# Mutating an antibody Fv against a heavy metal response regulator

The target is a heavy metal response regulator from Pseudomonadota, possibly a single domain of it: MRLELTAKEFSLLSVLARRQGEILSKTSIAEMVWDINFDSDANVVEVAIKRLRAKLDGPHEQKLLHTIRGMGYVLENRGAD

The starting Fv, with VH and VL each numbered sequentially: VH: QVQLVQSGAEVKKPGSSVKVSCKASGGNISKLVISWVRQAPGQGLEWMGWILGFGNFTNYAQKFQGRVIITADESSNTAYMELNSLKSEDTAVYYCAKLRVDLGPRGRGGIAFYLDIWGQGTMVTVSS VL: DIVLTQTPLSLPVSLGDQASISCRSSQSLLDSDGNNALHWYLQKPGQSPKLLIYKASNRASGVPDRFSGSGSGTDFTLKISRVEAEDLGVYFCSQNLPVVIFTFGAGTKLELK

Co-folded model of the target and the binder:
């Protein structure tokens, strides 16, 4: 499955994969992948997650990158078949 | 500490296929990005592709698209590179290497991508 | 496609010499964070390549300070202030733009005169 990712998207995917199964908060992801001093980056994590999810899962096969309301995001292969 | 150990040397005829293995230890293959790079005798390095073990997401160099298949098997903790329709110019040492995503210190930025751990190499000889 | 051109392809030296190796990219390697996506590897005789310099100027762990990288955008240089026997081998520059699509220069063989 071929992916064309930006540097930030690839870094995000790598962090999520390294810690697969672990729920990572928006704040933790921002700290690990983005420079927290960027004033324009208030919602950058949410935008990057949306873009990455679209590339990984697609609308009808969203089974890898999960949003856990109130907690964050997790990359997990739950065997959707 | 992650280590990568590759399968042994192979001799192949033109038109056949080869499948080189790269076993990881000290880490889980599903959490790694593994690149494959080859080096023909007396020549430079040529990147072939990478795989993210989680989900088997791949990216192949254009030159190898359609001939190379890179896979990862979590149960054996091993990545594989298969090259089809071999020609004599495919004679080379084939390396697997772990891609490091270096995020840098908090507050400094500076993401870097490089190959920090390399397997020992697998010589594949294609002779007619 | 990004092409990396290394010069020279062979660099004969005496021990103790200063050595300088050039890598020129067909496109700017400056990423959106202001970092140069240009890395240097050393392959000693009979060994796998090993990371030497990342992001143009940062030495990898364990790399002696006689190695330095410089440059930005399209033109990059690796310098060795005093060549030692263990520095002999082939030096490759490498880039990963677009993201994580690696290409390598042809290599520069550092060898004794």
């Amino acid at each position: 499955m071929r992916l064309e990712l930006t540097a930030k998207e690839f870094s995000l995917l790598s962090v999520l994969a390294r810690r697969q199964g672990e729920i990572l908060s928006k704040t933790s992801i921002a700290e690990m992948v983005w420079d927290i001093n960027f004033d324009s980056d208030a919602n950058v994590v949410e935008v990057a997650i949306k873009r990455l999810r679209a590339k990984l899962d697609g609308p009808h096969e969203q089974k890898l990158l999960h949003t856990i309301r109130g907690m964050g995001y997790v990359l997990e292969n739950r065997g959707a078949d | 500490q992650v280590q990568l150990v590759q399968s042994g040397a192979e001799v192949k005829k033109p038109g056949s296929s080869v499948k080189v293995s790269c076993k990881a230890s000290g880490g889980n293959i599903s959490k790694l990005v593994i690149s494959w790079v080859r080096q023909a005798p007396g020549q430079g390095l040529e990147w072939m592709g990478w795989i993210l073990g989680f989900g088997n997401f791949t990216n192949y160099a254009q030159k190898f698209q359609g001939r190379v298949i890179i896979t990862a098997d979590e149960s054996s903790n091993t990545a594989y590179m298969e090259l089809n329709s071999l020609k004599s110019e495919d004679t080379a040492v084939y390396y697997c290497a772990k891609l490091r995503v270096d995020l840098g210190p908090r507050g400094r930025g500076g993401i870097a991508f490089y190959l920090d751990i390399w397997g020992q190499g697998t010589m594949v000889t294609v002779s007619s | 496609d990004i092409v990396l051109t290394q010069t020279p392809l062979s660099l004969p030296v005496s021990l103790g010499d200063q050595a300088s190796i050039s890598c020129r990219s067909s496109q700017s390697l400056l990423d959106s964070d202001g970092n140069n996506a240009l890395h240097w590897y050393l392959q000693k005789p009979g060994q796998s390549p090993k990371l030497l310099i990342y992001k143009a100027s940062n030495r990898a762990s364990g790399v002696p300070d006689r190695f330095s990288g410089s440059g930005s955008g399209t033109d990059f240089t690796l310098k060795i202030s005093r060549v030692e026997a263990e520095d002999l081998g082939v030096y490759f520059c490498s880039q990963n733009l677009p993201v994580v699509i690696f290409t390598f220069g042809a290599g520069t063989k550092l060898e004794l005169k």

Nothing here was measured; every structure and every effect on binding is a prediction.

## Variant 1

Against the starting design, the combination of VH F57V, L103V, G107V and F113V likely lost on binding, and heavily. No reliable binding geometry emerged. VH F57 had lain against target M1, L3, L56 and L64, VH L103 against target M32, and VH F113 against target A7 and F10. Shrinking all three probably removed too much hydrophobic surface. The starting design remained the current lead.

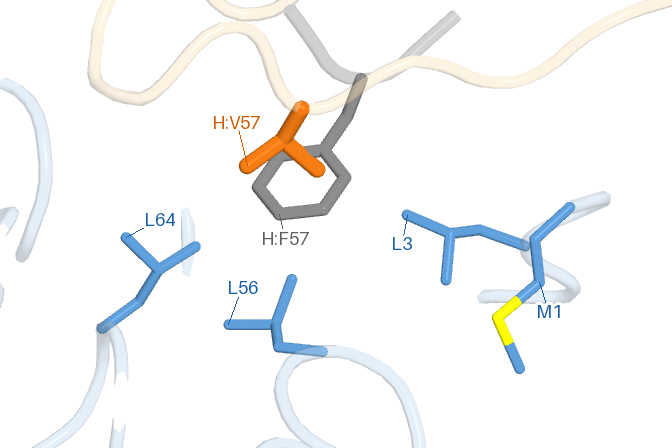
VH F57V with target M1, L3, L56 and L64, with the old side chain gray, the new one orange and target residues blue. Here and below, any dashes link polar atoms that lie close in one sampled model; the text follows the consensus of the predictions, so the two can differ.

## Variant 2

VH K31Y, F54L and V101W with VL V99R were predicted to be strongly affinity-reducing. The complex could not be modelled with confidence. In the current lead, VH F54 in CDR-H2 nestled among target Q20, L64, L75, E76 and N77, and VH V101 in CDR-H3 met helical target residues F10, S11 and S14. Leucine may have underfilled the first site or tryptophan crowded the second, but no single mutation could be blamed.

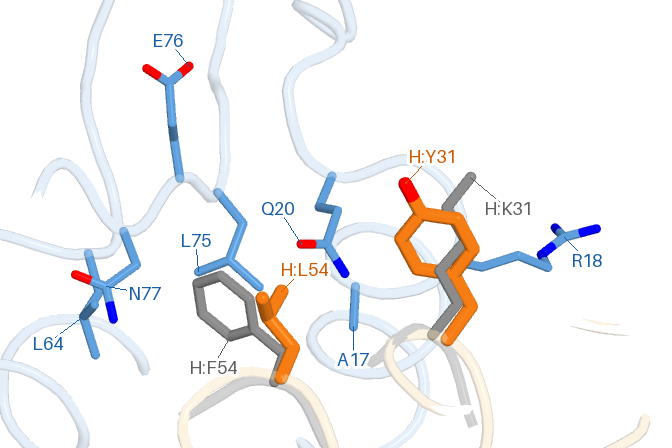
VH F54L and K31Y, laid onto the earlier pose, with target A17, R18, Q20, L64, L75, E76 and N77.

## Variant 3

With VH N59D and R106N, predicted binding paralleled that of the current lead, which was kept. VH D59 turned a hydrogen bond with target R2 into a salt bridge. VH N106 gave up the arginine's salt bridge to target E31 and only grazed target W34 and D35. One charge pair may have offset the other, or neither mattered much.

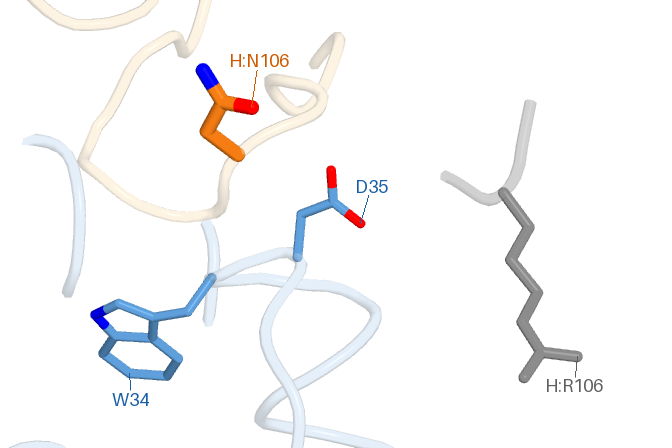
VH R106N, with the old binder laid onto the new pose, beside target W34 and D35.

## Variant 4

Applied together, VH K31F and F54T were predicted to be highly detrimental to binding. Again there was no dependable pose. VH K31 in CDR-H1 had rested on target R18 and Q20, while a small, polar threonine could hardly replace the VH F54 ring against target L64 and L75. Both positions had also changed in variant 2, so their effects stayed entangled.

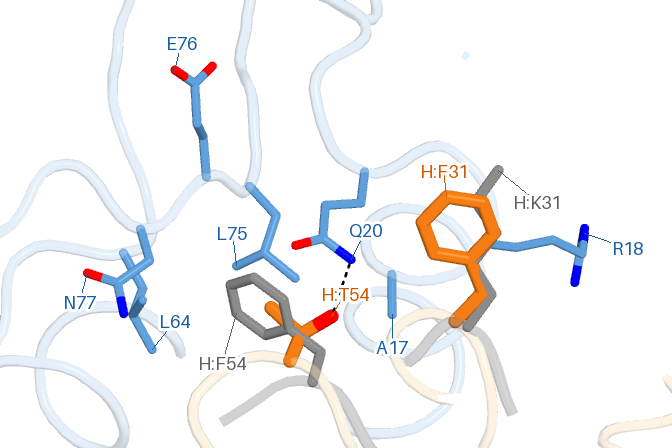
VH F54T and K31F with target A17, R18, Q20, L64, L75, E76 and N77.

## Variant 5

For the variant carrying VH V101E and G107Y, predicted affinity rose. VH E101 hydrogen-bonded to target S11 and S14, hydroxyls that valine could only lean against. VH Y107 made no consistent target contact, and the salt bridge from VH R106 to target E31 disappeared. Better polar matching on the helix is a plausible explanation, although tyrosine could also have reshaped CDR-H3. This variant became the current lead.

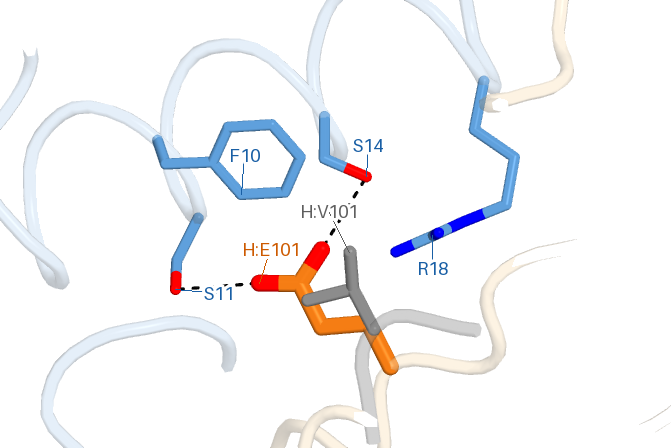
VH V101E with target F10, S11, S14 and R18.

## Variant 6

Next came VH S30T, T58M and F113Y with VL V100P, and the computed verdict was a gain. VH M58 kept the backbone hydrogen bond to target M1, added one to target L3, and laid its side chain along target M1 and R2. VH Y113 stayed on target F10 and hydrogen-bonded to target S11, which VH E101 released. VH T30 and VL P100 preserved the contacts with target Q20 and F10, respectively.

Closer pairing with the target's N-terminal loop and the added hydroxyl may both have helped. All four mutations were carried forward.

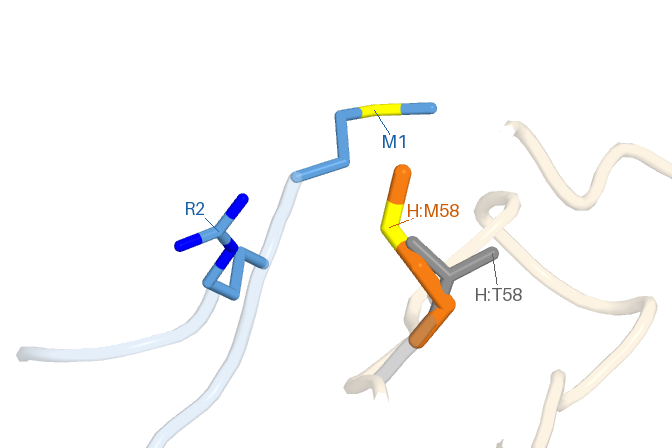
VH T58M with target M1 and R2.

## Variant 7

Against the current lead, VH K31V with R108S likely lost on binding. VH V31 kept the contact with target Q20 and added target R18, while VH S108 lost only a glancing contact with target D35. These contacts did not explain the decline, and the pair was dropped.

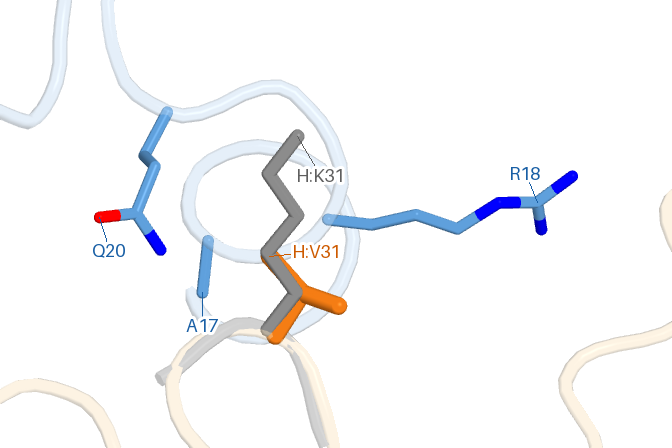
VH K31V with target A17, R18 and Q20.

## Variant 8

The pair VH K31D and F57W was predicted to be affinity-reducing. VH D31 hydrogen-bonded to target Q20, and VH W57 added target L13 and L75 to the phenylalanine's hydrophobic partners. More contact thus did not mean a better design. The indole may have been too bulky, or losing the lysine may have been costly, as every variant replacing VH K31 had fared worse.

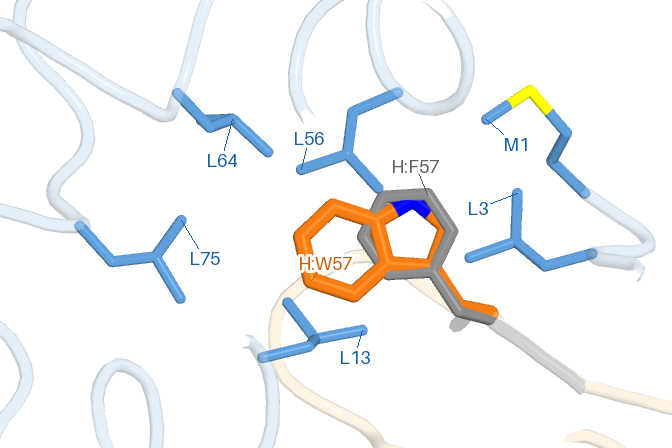
VH F57W with target M1, L3, L13, L56, L64 and L75.

## Variant 9

With VH L52I and P105N, modelled binding matched that of the current lead, which stayed in place. VH I52 held on to target L13 and traded target A17 for F10 on the same helix. VH N105 merely brushed target E31 and D35, where proline had made no lasting contact. Either branched aliphatic residue seemed acceptable at VH position 52.

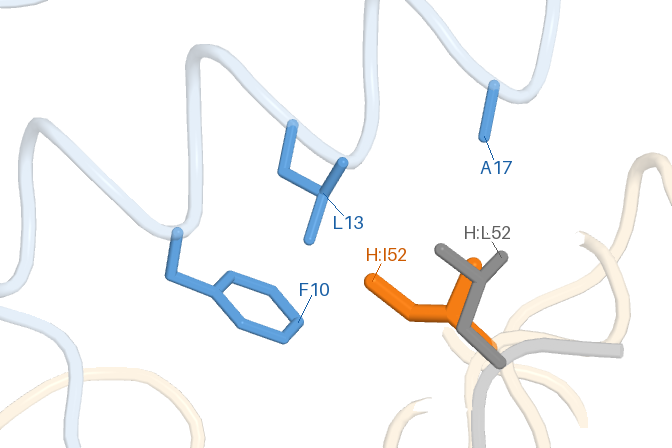
VH L52I with target F10, L13 and A17.

## Variant 10

Applied together, VH F57I and L103Y were predicted to be beneficial for binding. VH I57 kept target L3 and L56, picked up L13, and let go of M1 and L64. VH L103 had by now only skimmed target R18, whereas VH Y103 covered target V15, R18 and M32 and hydrogen-bonded to R18. Tyrosine suits such a mixed surface, with a ring for the nonpolar parts and a hydroxyl for the arginine, though isoleucine may also have contributed. Both entered the current lead.

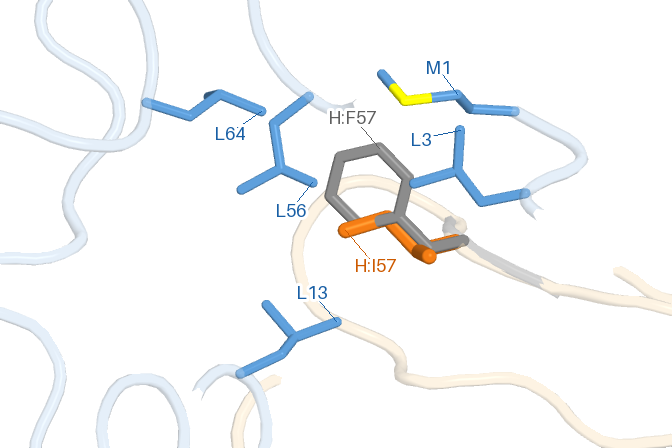
VH F57I with target M1, L3, L13, L56 and L64.

## Variant 11

For VH F54Y with the reversion Y103L, predicted affinity fell. VH Y54 retained most of the phenylalanine's packing and hydrogen-bonded to the backbone of target N77. VH L103 touched only target M32, abandoning V15 and R18. That supported a role for VH Y103, although a hydroxyl at VH position 54 might have carried its own cost.

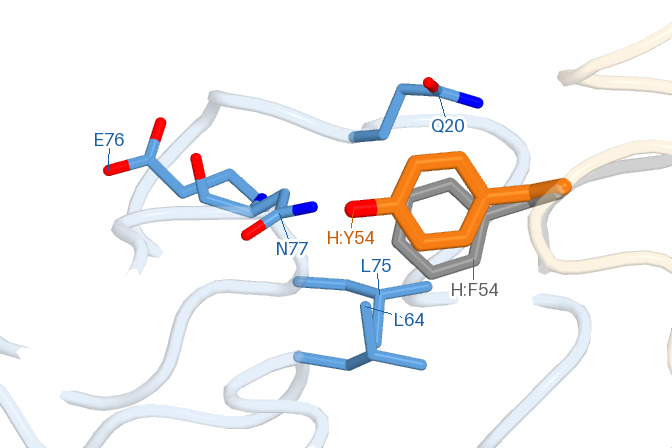
VH F54Y with target Q20, L64, L75, E76 and N77.

## Variant 12

VH F54Y was then paired with N56F, and the computed verdict was a large loss. VH N56 had shared a backbone hydrogen bond with target M1, but VH F56 only grazed target N77. The Fv shifted on the target: VH Y54 left target L64, and VH M58 and N59 lost contacts with target R2. The new ring may have disturbed how CDR-H2 met the target's N-terminus, though the tyrosine could share the blame.

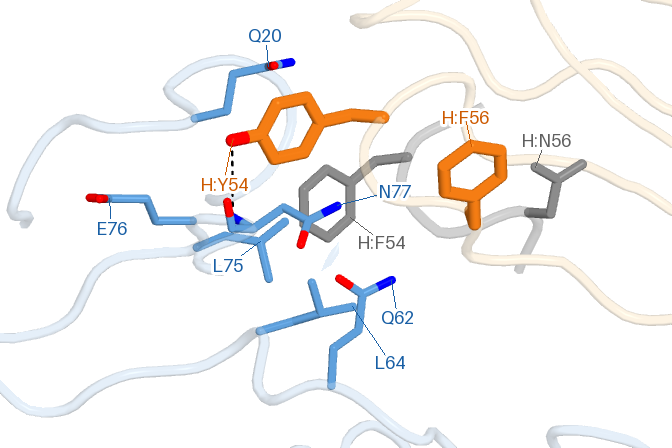
VH F54Y and N56F with target Q20, Q62, L64, L75, E76 and N77.

## Variant 13

Against the current lead, VH M58Q, N59Y and E101L with VL P98W likely lost on binding by a wide margin. No trustworthy complex was obtained. VH M58 and N59 had gripped target M1 to L3, and VH E101 had formed a hydrogen bond with target S14 and a salt bridge with R18, neither possible for leucine. VL P98 had sat against target A7, perhaps leaving little room for tryptophan. Any of these changes could have been responsible.

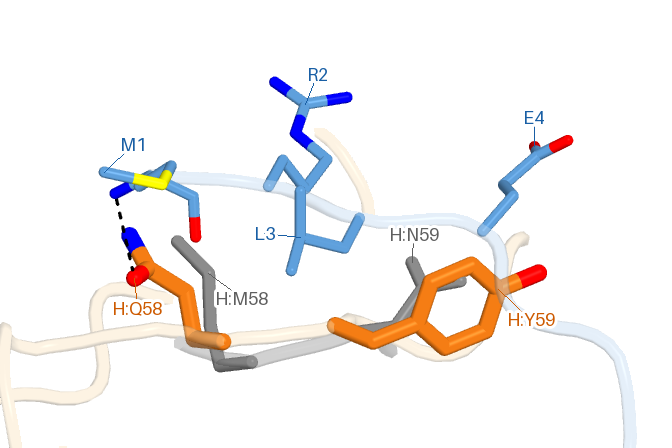
VH M58Q and N59Y with target M1, R2, L3 and E4.

## Variant 14

VH N59R with L99E was predicted to be strongly affinity-reducing. VH R59 gained a salt bridge to target E4 but lost the hydrogen bonds to target R2 and the L3 backbone. VH E99 still lay against target F10, placing a carboxylate beside a nonpolar ring. The new salt bridge apparently could not pay for the lost bonds, the probable burial of a charge, or both.

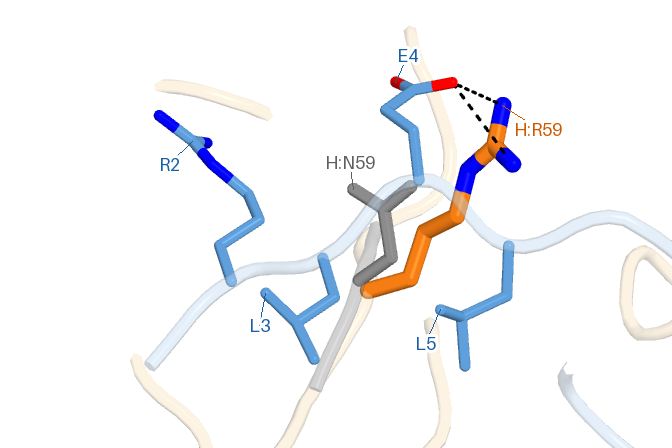
VH N59R with target R2, L3, E4 and L5.

## Variant 15

With VH L99E and Y107H, predicted binding fell far short of the current lead. This time VH E99 scarcely reached target F10. VH Y107 had come to lie on target M32 and hydrogen-bond to target R19, whereas VH H107 only skimmed target E31 and M32. Two large declines sharing VH L99E suggested that target F10 needs a hydrophobic neighbor, although the mutation was never tested alone.

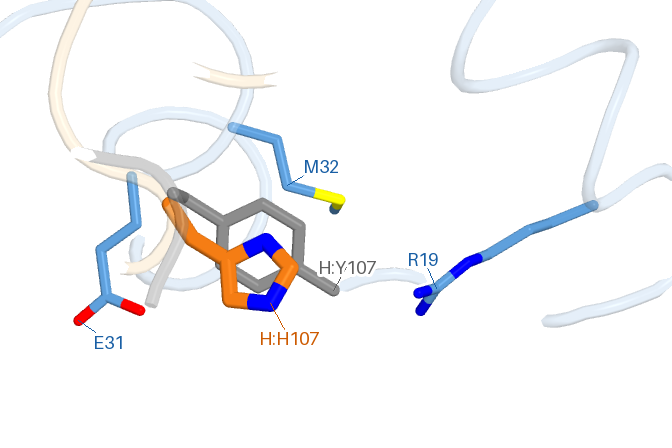
VH Y107H with target R19, E31 and M32.

## Variant 16

Applied together, VH G55N and VL P98E and I101R were predicted to be beneficial for binding. VH N55 settled against target L64, where glycine had no side chain to offer. In CDR-L3, VL R101 formed a salt bridge with target E4, which isoleucine could not do, while VL E98 largely withdrew from target A7. Unlike variant 14, this one engaged target E4 while leaving VH N59 and L99 intact, which may explain the difference. All three mutations joined the current lead.

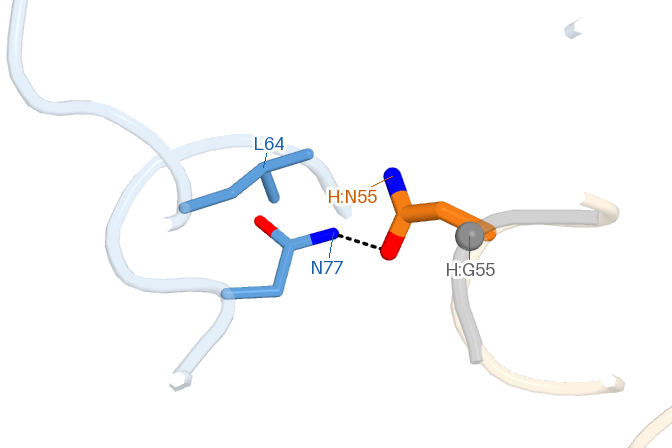
VH G55N with target L64 and N77.

## Variant 17

For VH L52Y, N55S and Y107M, predicted affinity fell sharply. VH Y52 added target S14 to its contacts with L13 and A17, while VH E101 lost its packing on that serine. VH S55 barely reached target L64, and VH M107 kept target M32 but lost E31. The larger ring may have crowded the helix while the other two mutations loosened the fit. None was retained.

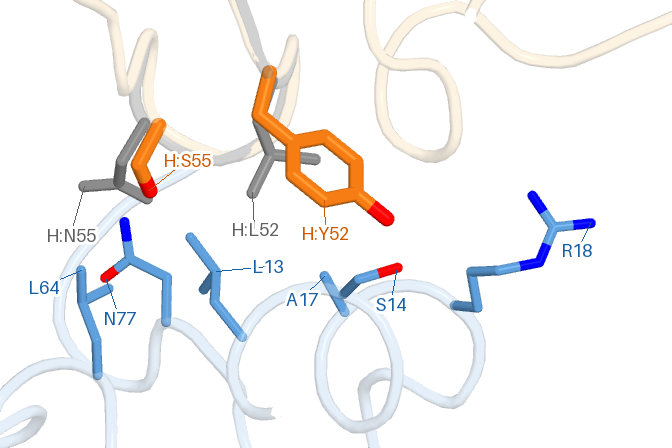
VH L52Y and N55S with target L13, S14, A17, R18, L64 and N77.

## The final design

Variant 16 was the best overall, predicted to bind far better than the start and with a confidently modelled interface. It carried VH S30T, G55N, F57I, T58M, V101E, L103Y, G107Y and F113Y, and VL P98E, V100P and I101R.

Its sequence was: VH: QVQLVQSGAEVKKPGSSVKVSCKASGGNITKLVISWVRQAPGQGLEWMGWILGFNNIMNYAQKFQGRVIITADESSNTAYMELNSLKSEDTAVYYCAKLREDYGPRYRGGIAYYLDIWGQGTMVTVSS VL: DIVLTQTPLSLPVSLGDQASISCRSSQSLLDSDGNNALHWYLQKPGQSPKLLIYKASNRASGVPDRFSGSGSGTDFTLKISRVEAEDLGVYFCSQNLEVPRFTFGAGTKLELK

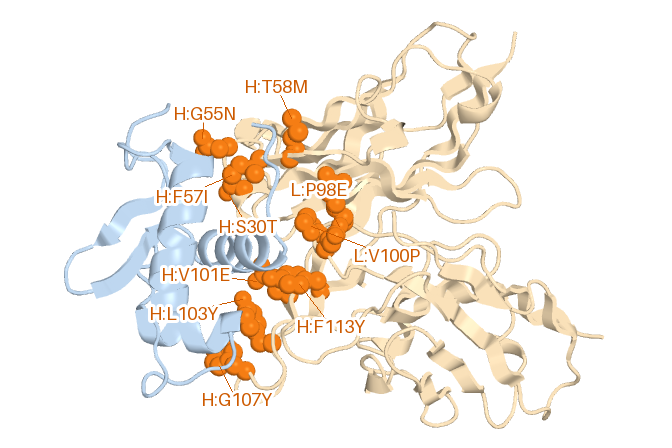
The whole final complex, with the target pale blue, the Fv pale orange and side chains differing from the start as orange spheres.

## What this target wants from a binder

Because mutations always came in groups, these preferences are inferences. The predictions favor nonpolar side chains around target F10, supplied by VH V33, W50 and L99 and VL V99 and P100. For the neighboring surface of target L3, L13, L56, L64 and L75, they favor leucine or isoleucine at VH 52, phenylalanine at VH 54 and isoleucine at VH 57.

They also favor backbone pairing with the target's N-terminus through VH N56 and M58, supported by a short polar residue at VH 59. Target S11 and S14 suit polar partners such as VH Y113 and E101, while tyrosines at VH 103 and 107 cover the area around target M32. At the edges, VH T30 and K31 meet target Q20, and VL D33 and R101 complement the charges of target K8 and E4.

The predictions argue against a charge at VH 99, replacing VH K31 or F54, shrinking several hydrophobic contacts at once, and adding bulky rings at VH 52, 56, 57 or 59. An extra contact was no guarantee of improvement, and the better variants generally added theirs while preserving the hydrophobic center and the backbone pairing.